# Side-chain replacements in a nanobody against a TusA family sulfurtransferase

The target is a sulfurtransferase TusA family protein from Bacillota.

Target sequence: MREIDARGLSCPEPVMQVNMALKAFPGEELKILVSEAHSYHNVEDLLKDKKIAYEGKELEEHYEIIARP

Starting nanobody, numbered sequentially along the chain: QVQLQESGGGLVQAGGSLRLSCAASGRTSIIKAGGWFRQAPGKEREFVATISGYRGRTYYTDSVKGRFTISRDNAKNTVYLQMNSLKPDDTAVYYCAASLIRIIDGGAFEVYDYWGQGTQVTVSS

The two are predicted to dock like this:
Amino acid sequence: MREIDARGLSCPEPVMQVNMALKAFPGEELKILVSEAHSYHNVEDLLKDKKIAYEGKELEEHYEIIARP
Amino acid sequence: QVQLQESGGGLVQAGGSLRLSCAASGRTSIIKAGGWFRQAPGKEREFVATISGYRGRTYYTDSVKGRFTISRDNAKNTVYLQMNSLKPDDTAVYYCAASLIRIIDGGAFEVYDYWGQGTQVTVSS
């Protein structure tokens, strides 16, 4: 599992980071960290568009998404 | 694009210390991770340390843990490698590298898009 830390990045950087990670680590599970709800939803939309299974959750200080390509 | 320049290499006695610097210039805002690699004569380039992520999380190869410290100064666009308790086995050309991906597990060298020219570190017994 690869961990991508997009916390503190402004839109659209979190989505760009996930796209680059999906290309760099094809077929590997990704743990994605984001700070803001809008970044979380944008990453969800990206994964839905690519038909990638994922689980997301809100934690105390950030959001986490586990993507399973 | 991005240019990286290492400095601080040299000859040092075993047990000594050196501090390497990696100055970045150009479009430095796209850099999301900084790293150090090294290549000893006759060996493949190996990962040494990386600094990345929200609060500057660090990751080290096992052979340097507790002896080397990676750090960064974002205002100067510079990454440092403090090398203490040096051993002859640390003799290598040290390369700084930069990635566009906020990876915090060190990653493979393939995700580092920008590289310096290298600086020689020689540790004599």
């Amino acid at each position: 599992m690869r961990e991508i830390d997009a916390r503190g990045l402004s839109c659209p950087e979190p989505v760009m980071q996930v796209n680059m990670a999906l290309k760099a680590f094809p077929g590997e599970e990704l743990k994605i960290l984001v700070s803001e709800a809008h970044s979380y939803h944008n990453v969800e939309d990206l994964l839905k568009d690519k038909k990638i299974a994922y689980e997301g959750k809100e934690l105390e200080e950030h959001y986490e998404i586990i993507a399973r390509p | 694009q991005v240019q990286l320049q290492e400095s601080g290499g040299g000859l040092v006695q075993a047990g000594g210390s050196l501090r390497l610097s990696c100055a970045a210039s150009g479009r430095t805002s796209i850099i999301k991770a900084g790293g150090w690699f090294r290549q000893a004569p006759g060996k493949e380039r190996e990962f040494v340390a990386t600094i990345s992520g929200y609060r500057g999380r660090t990751y080290y190869t096992d052979s340097v843990k507790g002896r080397f410290t990676i750090s960064r100064d974002n205002a100067k666009n510079t990454v440092y490698l403090q090398m203490n308790s040096l051993k002859p086995d640390d003799t290598a050309v040290y390369y700084c590298a930069a990635s566009l991906i906020r990876i915090i597990d060190g990653g493979a060298f393939e995700v580092y898009d920008y590289w310096g020219q290298g600086t020689q570190v020689t540790v004599s017994s």

All structures and binding effects described here are predicted by computation, and none has been measured.

## Step 1: Tyr54 to Lys

The starting nanobody serves as the baseline, the best design so far. Its Tyr54, in CDR2, lies against Arg7 and Gly8 in a target loop and makes a backbone hydrogen bond to the target's Asp5. Changing it to Lys is predicted to diminish binding sharply.

The variant has no reliable pose from which to read new contacts. Lysine probably cannot stand in for the flat ring that covers the loop, and it would bring a positive charge close to Arg7.

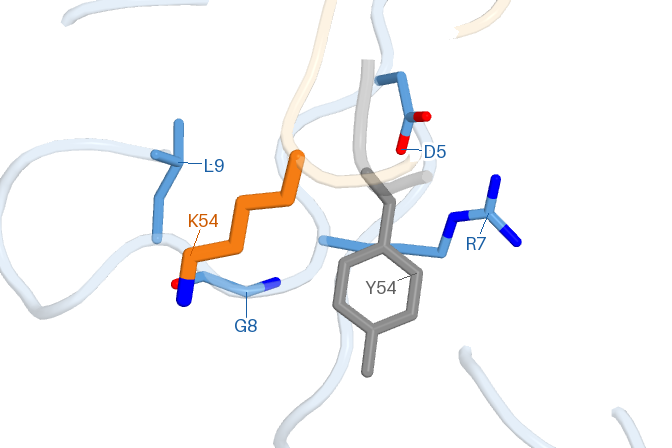
Tyr54 to Lys, laid onto the baseline's pose near target Asp5, Arg7, Gly8 and Leu9, with the old side chain gray, the new one orange and target residues blue. These views use one predicted model apiece and draw its polar contacts as dashes; only those that persist from model to model count as bonds in the text.

## Step 2: Tyr54 to Glu

The same binder tyrosine, resting on the target's Arg7 and Gly8, now becomes Glu. This variant ranks far worse than the baseline.

Again the calculation cannot place the nanobody with confidence. Glutamate might have paired with Arg7, but both charges fare badly here, which points to the loss of the aromatic surface as the shared cause. Tyr54 stays.

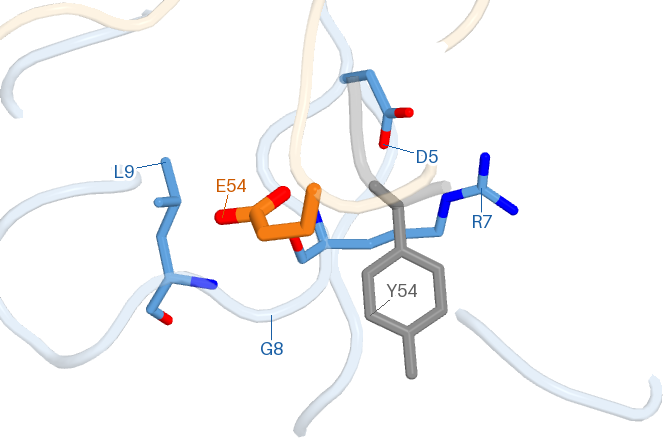
Tyr54 to Glu, laid onto the baseline's pose, with target Asp5, Arg7, Gly8 and Leu9.

## Step 3: Ile104 to Tyr

Ile104, in the binder's CDR3, forms a main-chain hydrogen bond with the backbone of the target's Glu3 and sits against Glu3 and Asp5, both in a strand. Its replacement by Tyr is strongly disfavored by the calculation.

No dependable binding geometry emerges. Isoleucine branches at its beta carbon and suits an extended backbone, so it may hold CDR3 in register with the strand in a way that the bulkier tyrosine does not.

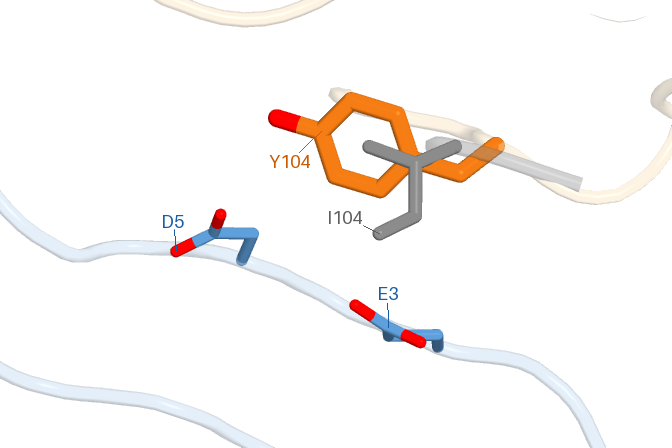
Ile104 to Tyr, shown with target Glu3 and Asp5.

## Step 4: Lys32 to Tyr

In CDR1, the binder's Lys32 lies along the target's Leu9 and forms a salt bridge with Glu13 on a helix. With Tyr in its place, predicted binding is greatly reduced.

The pose becomes uncertain. Lysine offers both a hydrocarbon stem for Leu9 and a charged tip for Glu13. Tyrosine could supply a nonpolar surface but not the charge, a plausible reason for the drop.

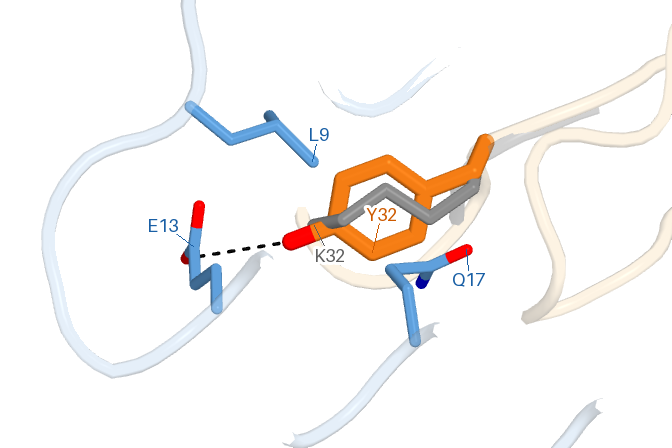
Lys32 to Tyr, shown with target Leu9, Glu13 and Gln17.

## Step 5: Val111 to Asp

Val111 in the binder's CDR3 touches the ring of the target's Phe25, a loop residue, and is replaced by Asp. Predicted binding is essentially unchanged.

Asp111 gives up Phe25 and forms a salt bridge with the target's Arg2. Elsewhere, the binder's Ile101 gains contact with Ala21 and Phe25, while its Arg102 no longer leans on Gln17. The gains and losses appear to cancel, and the baseline keeps Val111.

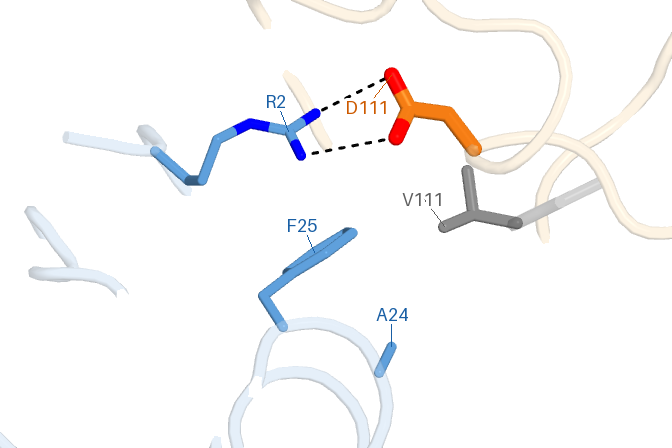
Val111 to Asp, shown with target Arg2, Ala24 and Phe25.

## Step 6: Ile104 to His

The binder's Ile104, which lies along Glu3 and Asp5 of the target strand, is changed to His. The design ranks lower than the baseline.

The penalty is smaller than with tyrosine, though this pose is also unreliable. Both replacements put a ring with polar atoms where a branched aliphatic group was, consistent with the idea that isoleucine's shape supports the backbone pairing. Ile104 is retained.

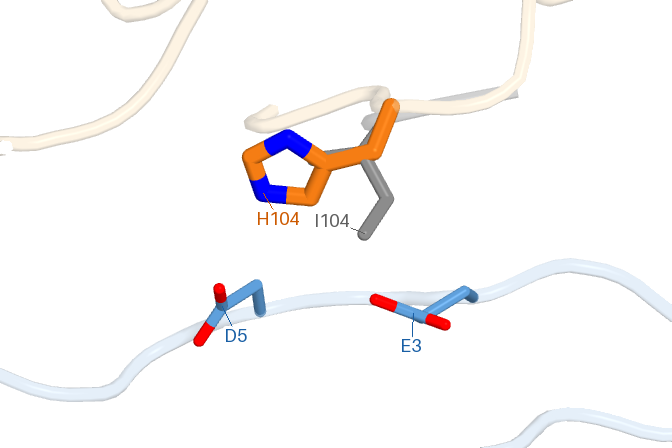
Ile104 to His, shown with target Glu3 and Asp5.

## Step 7: Ile101 to Leu

Ile101, in the binder's CDR3, rests on Met20 of a target helix. Replacing it with its isomer Leu is predicted to boost binding substantially.

Leu101 keeps Met20 and also reaches Ile4, Ala21 and Phe25, a hydrophobic patch where the target's strand, helix and loop meet. The binder's Arg57 in CDR2 also gains a salt bridge with Asp5. Leucine branches one carbon farther from the backbone than isoleucine, which likely lets the same volume settle deeper into the patch. The Leu101 design becomes the baseline.

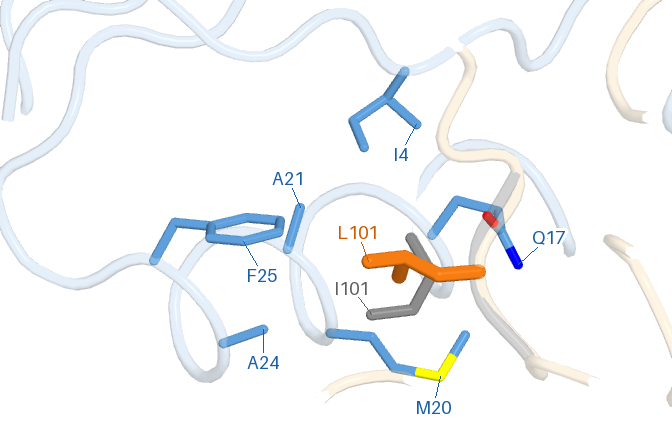
Ile101 to Leu, shown with target Ile4, Gln17, Met20, Ala21, Ala24 and Phe25.

## Step 8: Arg102 to Tyr

The binder's Arg102, in CDR3, pairs its backbone with that of the target's Asp5, donates hydrogen bonds to the main chain of Asp5 and Arg7, and makes a backbone hydrogen bond to Gln17. It also nestles against Asp5, Leu9 and Gln17. When it becomes Tyr, the design ranks far lower.

No trustworthy pose is found. Arginine's guanidinium group can serve several backbone carbonyls at once from the end of a flexible stem, and a rigid ring with one hydroxyl is unlikely to reproduce that. Arg102 remains.

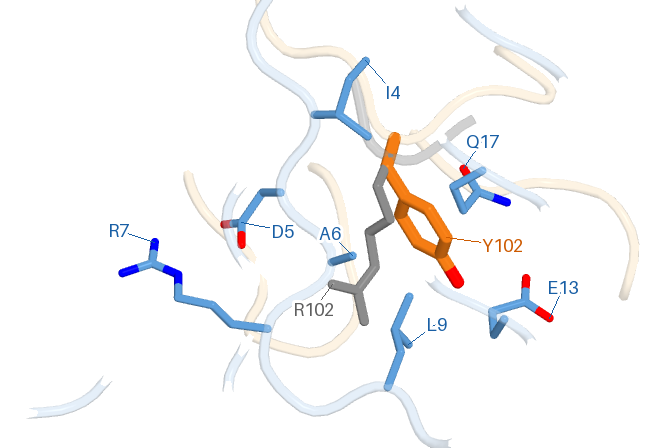
Arg102 to Tyr, shown with target Ile4, Asp5, Ala6, Arg7, Leu9, Glu13 and Gln17.

## Step 9: Gly53 to His

Gly53 in the binder's CDR2 only grazes the target's Asp5. The calculation heavily disfavors its replacement by His.

The variant's placement is too uncertain to interpret. There may be no room for a side chain here, or the loop may need glycine's backbone freedom to present the neighboring Tyr54. A residue with little direct contact can still be hard to replace, and Gly53 is kept.

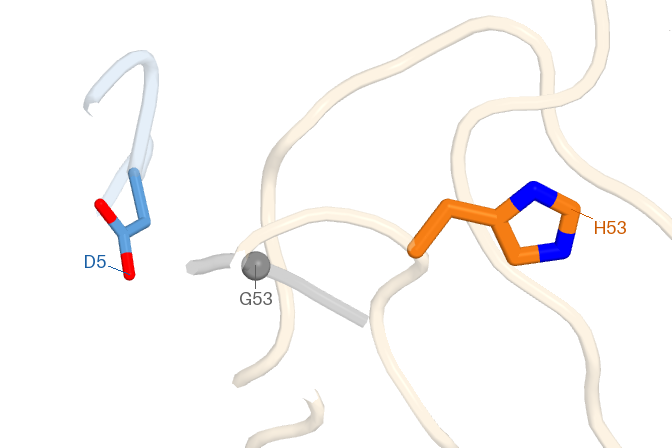
Gly53 to His, laid onto the baseline's pose, with target Asp5.

## Step 10: Lys32 to Tyr, alongside Leu101

In the Leu101 baseline, the binder's Lys32 still meets the target's Leu9 and pairs with Glu13. With Tyr at this position, predicted binding falls steeply.

As in step 4, the model settles on no convincing pose. The extra hydrophobic contact in CDR3 apparently cannot make up for what CDR1 loses, so the lysine stays.

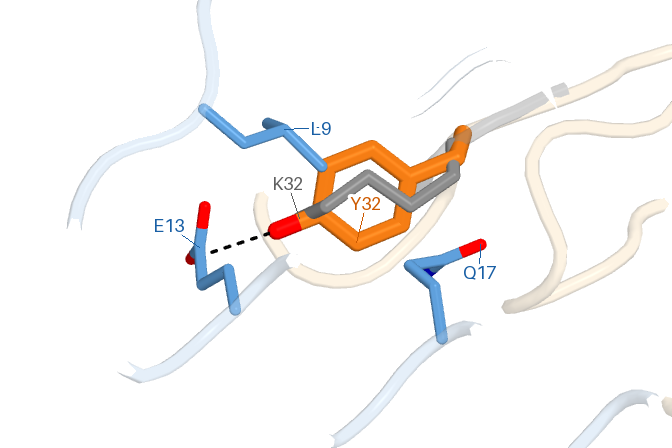
Lys32 to Tyr in the Leu101 design, shown with target Leu9, Glu13 and Gln17.

## Step 11: Gly107 to Ser

Gly107, in the binder's CDR3, just brushes the target's Arg2 and is replaced by Ser. Predicted binding is improved.

Ser107 makes no lasting contact with the target. The binder also loses the salt bridge from Asp105 to Arg2 and the packing of Arg102 against Gln17, so the contacts do not explain the gain. Serine may narrow the range of shapes the loop can take, but that is conjecture. Ser107 joins Leu101 in the baseline.

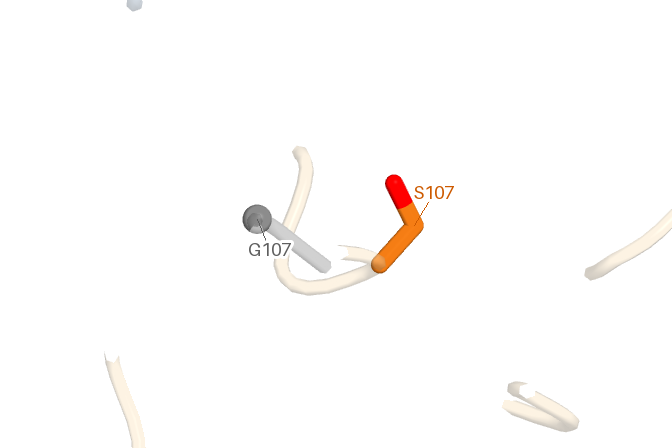
Gly107 to Ser, with the old binder laid onto the new pose and no target residue close enough to draw.

## Step 12: Arg102 to Tyr, alongside Leu101 and Ser107

The binder's Arg102 still hydrogen bonds to the target's Asp5, Arg7 and Gln17 and lies against Asp5 and Leu9. Exchanging it for Tyr is predicted to diminish binding severely.

The pose is once more unresolved. The same result in both backgrounds suggests that arginine's hydrogen bonds to the target backbone are central to this binding mode, and the replacement is dropped.

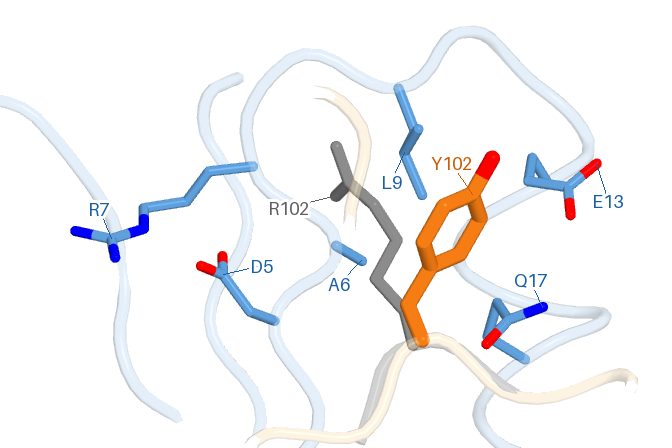
Arg102 to Tyr in the Leu101 and Ser107 design, shown with target Asp5, Ala6, Arg7, Leu9, Glu13 and Gln17.

## Step 13: Lys32 to Tyr, alongside Leu101 and Ser107

In the present baseline, the binder's Lys32 engages the target only through its salt bridge with Glu13. The Tyr variant ranks much worse.

This time the contacts can be read, and Tyr32 holds on to no target residue. The binder's Arg57 also loses its salt bridge with Asp5 and moves away from the like-charged Arg7. Since Lys32 had already let go of Leu9, the charge pair with Glu13 is probably what makes it worth keeping.

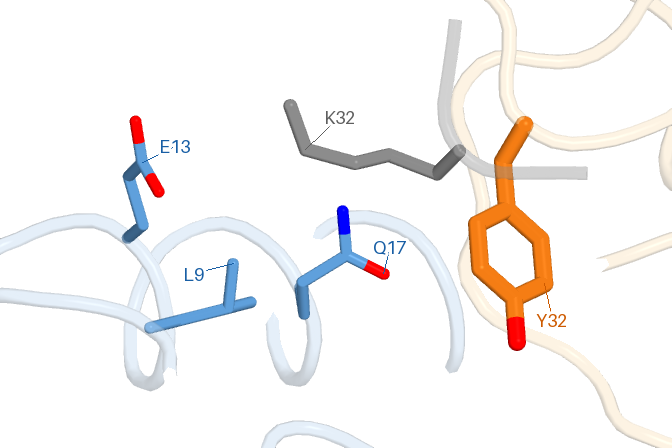
Lys32 to Tyr in the Leu101 and Ser107 design, shown with target Leu9, Glu13 and Gln17.

## Step 14: Ala108 to Pro

Ala108 in the binder's CDR3 has no consistent contact with the target. Its replacement by Pro is disfavored by a wide margin.

Pro108 only skims the target's Arg2 and Phe25, and the binder's Arg102 regains its packing against Gln17. However, Ile104 loses its backbone hydrogen bond with the target's Glu3, Ile103 leaves Ile4, and Arg57 parts from Asp5. Proline's constrained backbone likely reshapes CDR3 and pulls it off the target strand. Ala108 stays.

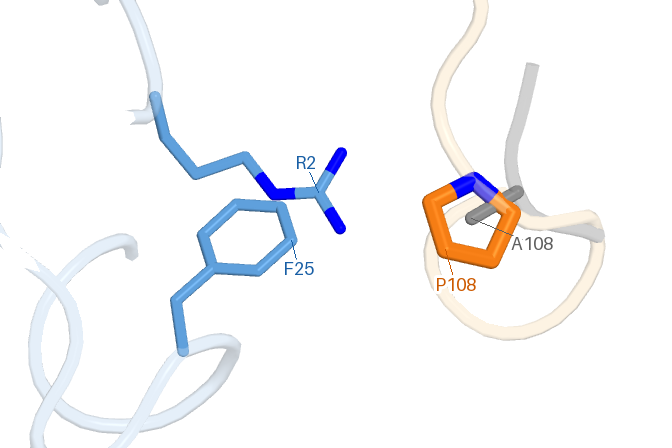
Ala108 to Pro, shown with target Arg2 and Phe25.

## Step 15: Leu100 to Lys

Leu100, in the binder's CDR3, makes a backbone hydrogen bond to Gln17 on the target helix. With Lys here, predicted binding is reduced.

Lys100 preserves that bond, while the salt bridge from the binder's Arg57 to Asp5 disappears. The local contacts offer little explanation. An unpaired charge near the target's nonpolar Met20 may be costly, or leucine may help support the loop. The baseline keeps Leu100.

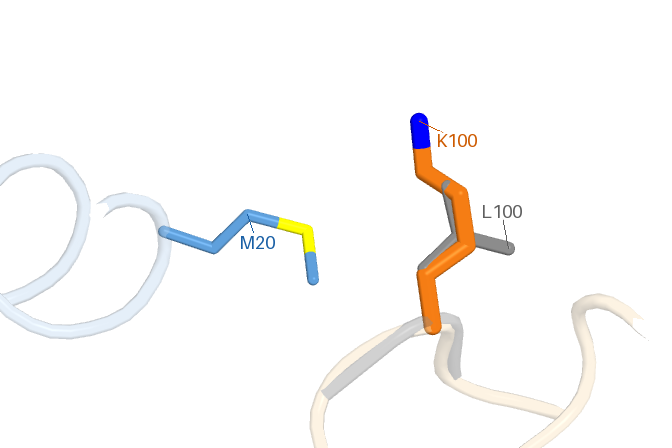
Leu100 to Lys, shown with target Met20.

## Step 16: Ile103 to Val

The binder's Ile103, in CDR3, sits against the target's Ile4 and Phe25 and is shortened to Val. The result ranks below the baseline.

Val103 touches the same residues. The binder's Leu101 gains contact with Gln17, and Arg57 loses its salt bridge with Asp5. With one methylene group fewer, valine probably fills the hydrophobic patch less completely, so Ile103 is kept.

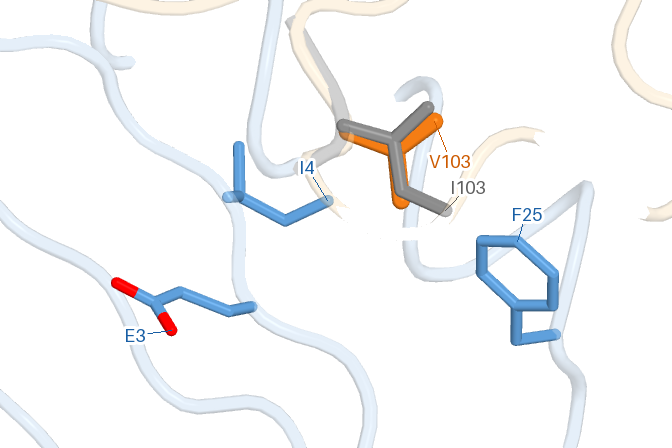
Ile103 to Val, shown with target Glu3, Ile4 and Phe25.

## The final design

The best design carries Ile101 to Leu and Gly107 to Ser. It ranks far better than the starting nanobody, and its interface is predicted with confidence.

Final sequence: QVQLQESGGGLVQAGGSLRLSCAASGRTSIIKAGGWFRQAPGKEREFVATISGYRGRTYYTDSVKGRFTISRDNAKNTVYLQMNSLKPDDTAVYYCAASLLRIIDGSAFEVYDYWGQGTQVTVSS

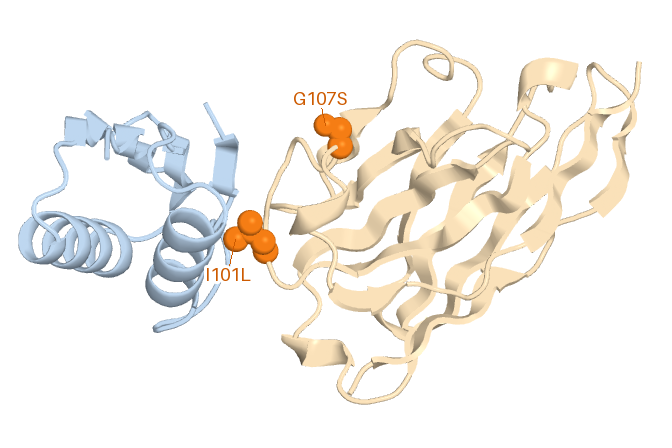
The whole final complex, with the target pale blue, the binder pale orange and the side chains that differ from the start as orange spheres.

## What this target wants from a binder

The predictions favor a CDR3 that runs along the target's strand, with the backbones of binder residues 102 and 104 bonded to Asp5 and Glu3. Arginine suits position 102, where it also bonds to the main chain of the target's Arg7, and branched, aliphatic isoleucine suits 104.

The target's hydrophobic patch of Ile4, Met20, Ala21 and Phe25 is best served by leucine at binder position 101 and isoleucine at 103. Leucine is preferred to lysine at 100, and serine to glycine at 107, for less certain reasons. Position 111 accepts either valine against Phe25 or aspartate paired with Arg2.

Outside CDR3, the calculations favor a positive Lys32 facing the target's Glu13, an aromatic Tyr54 over Arg7 and Gly8, and glycine at 53. The binder's Arg57 pairs with Glu3 and Asp5, although it was never varied itself.

The replacements predicted to cost most are tyrosine at binder positions 32, 102 or 104, either charge at 54, histidine at 53 and proline at 108. Histidine at 104, lysine at 100 and valine at 103 carry smaller predicted penalties and are also best avoided.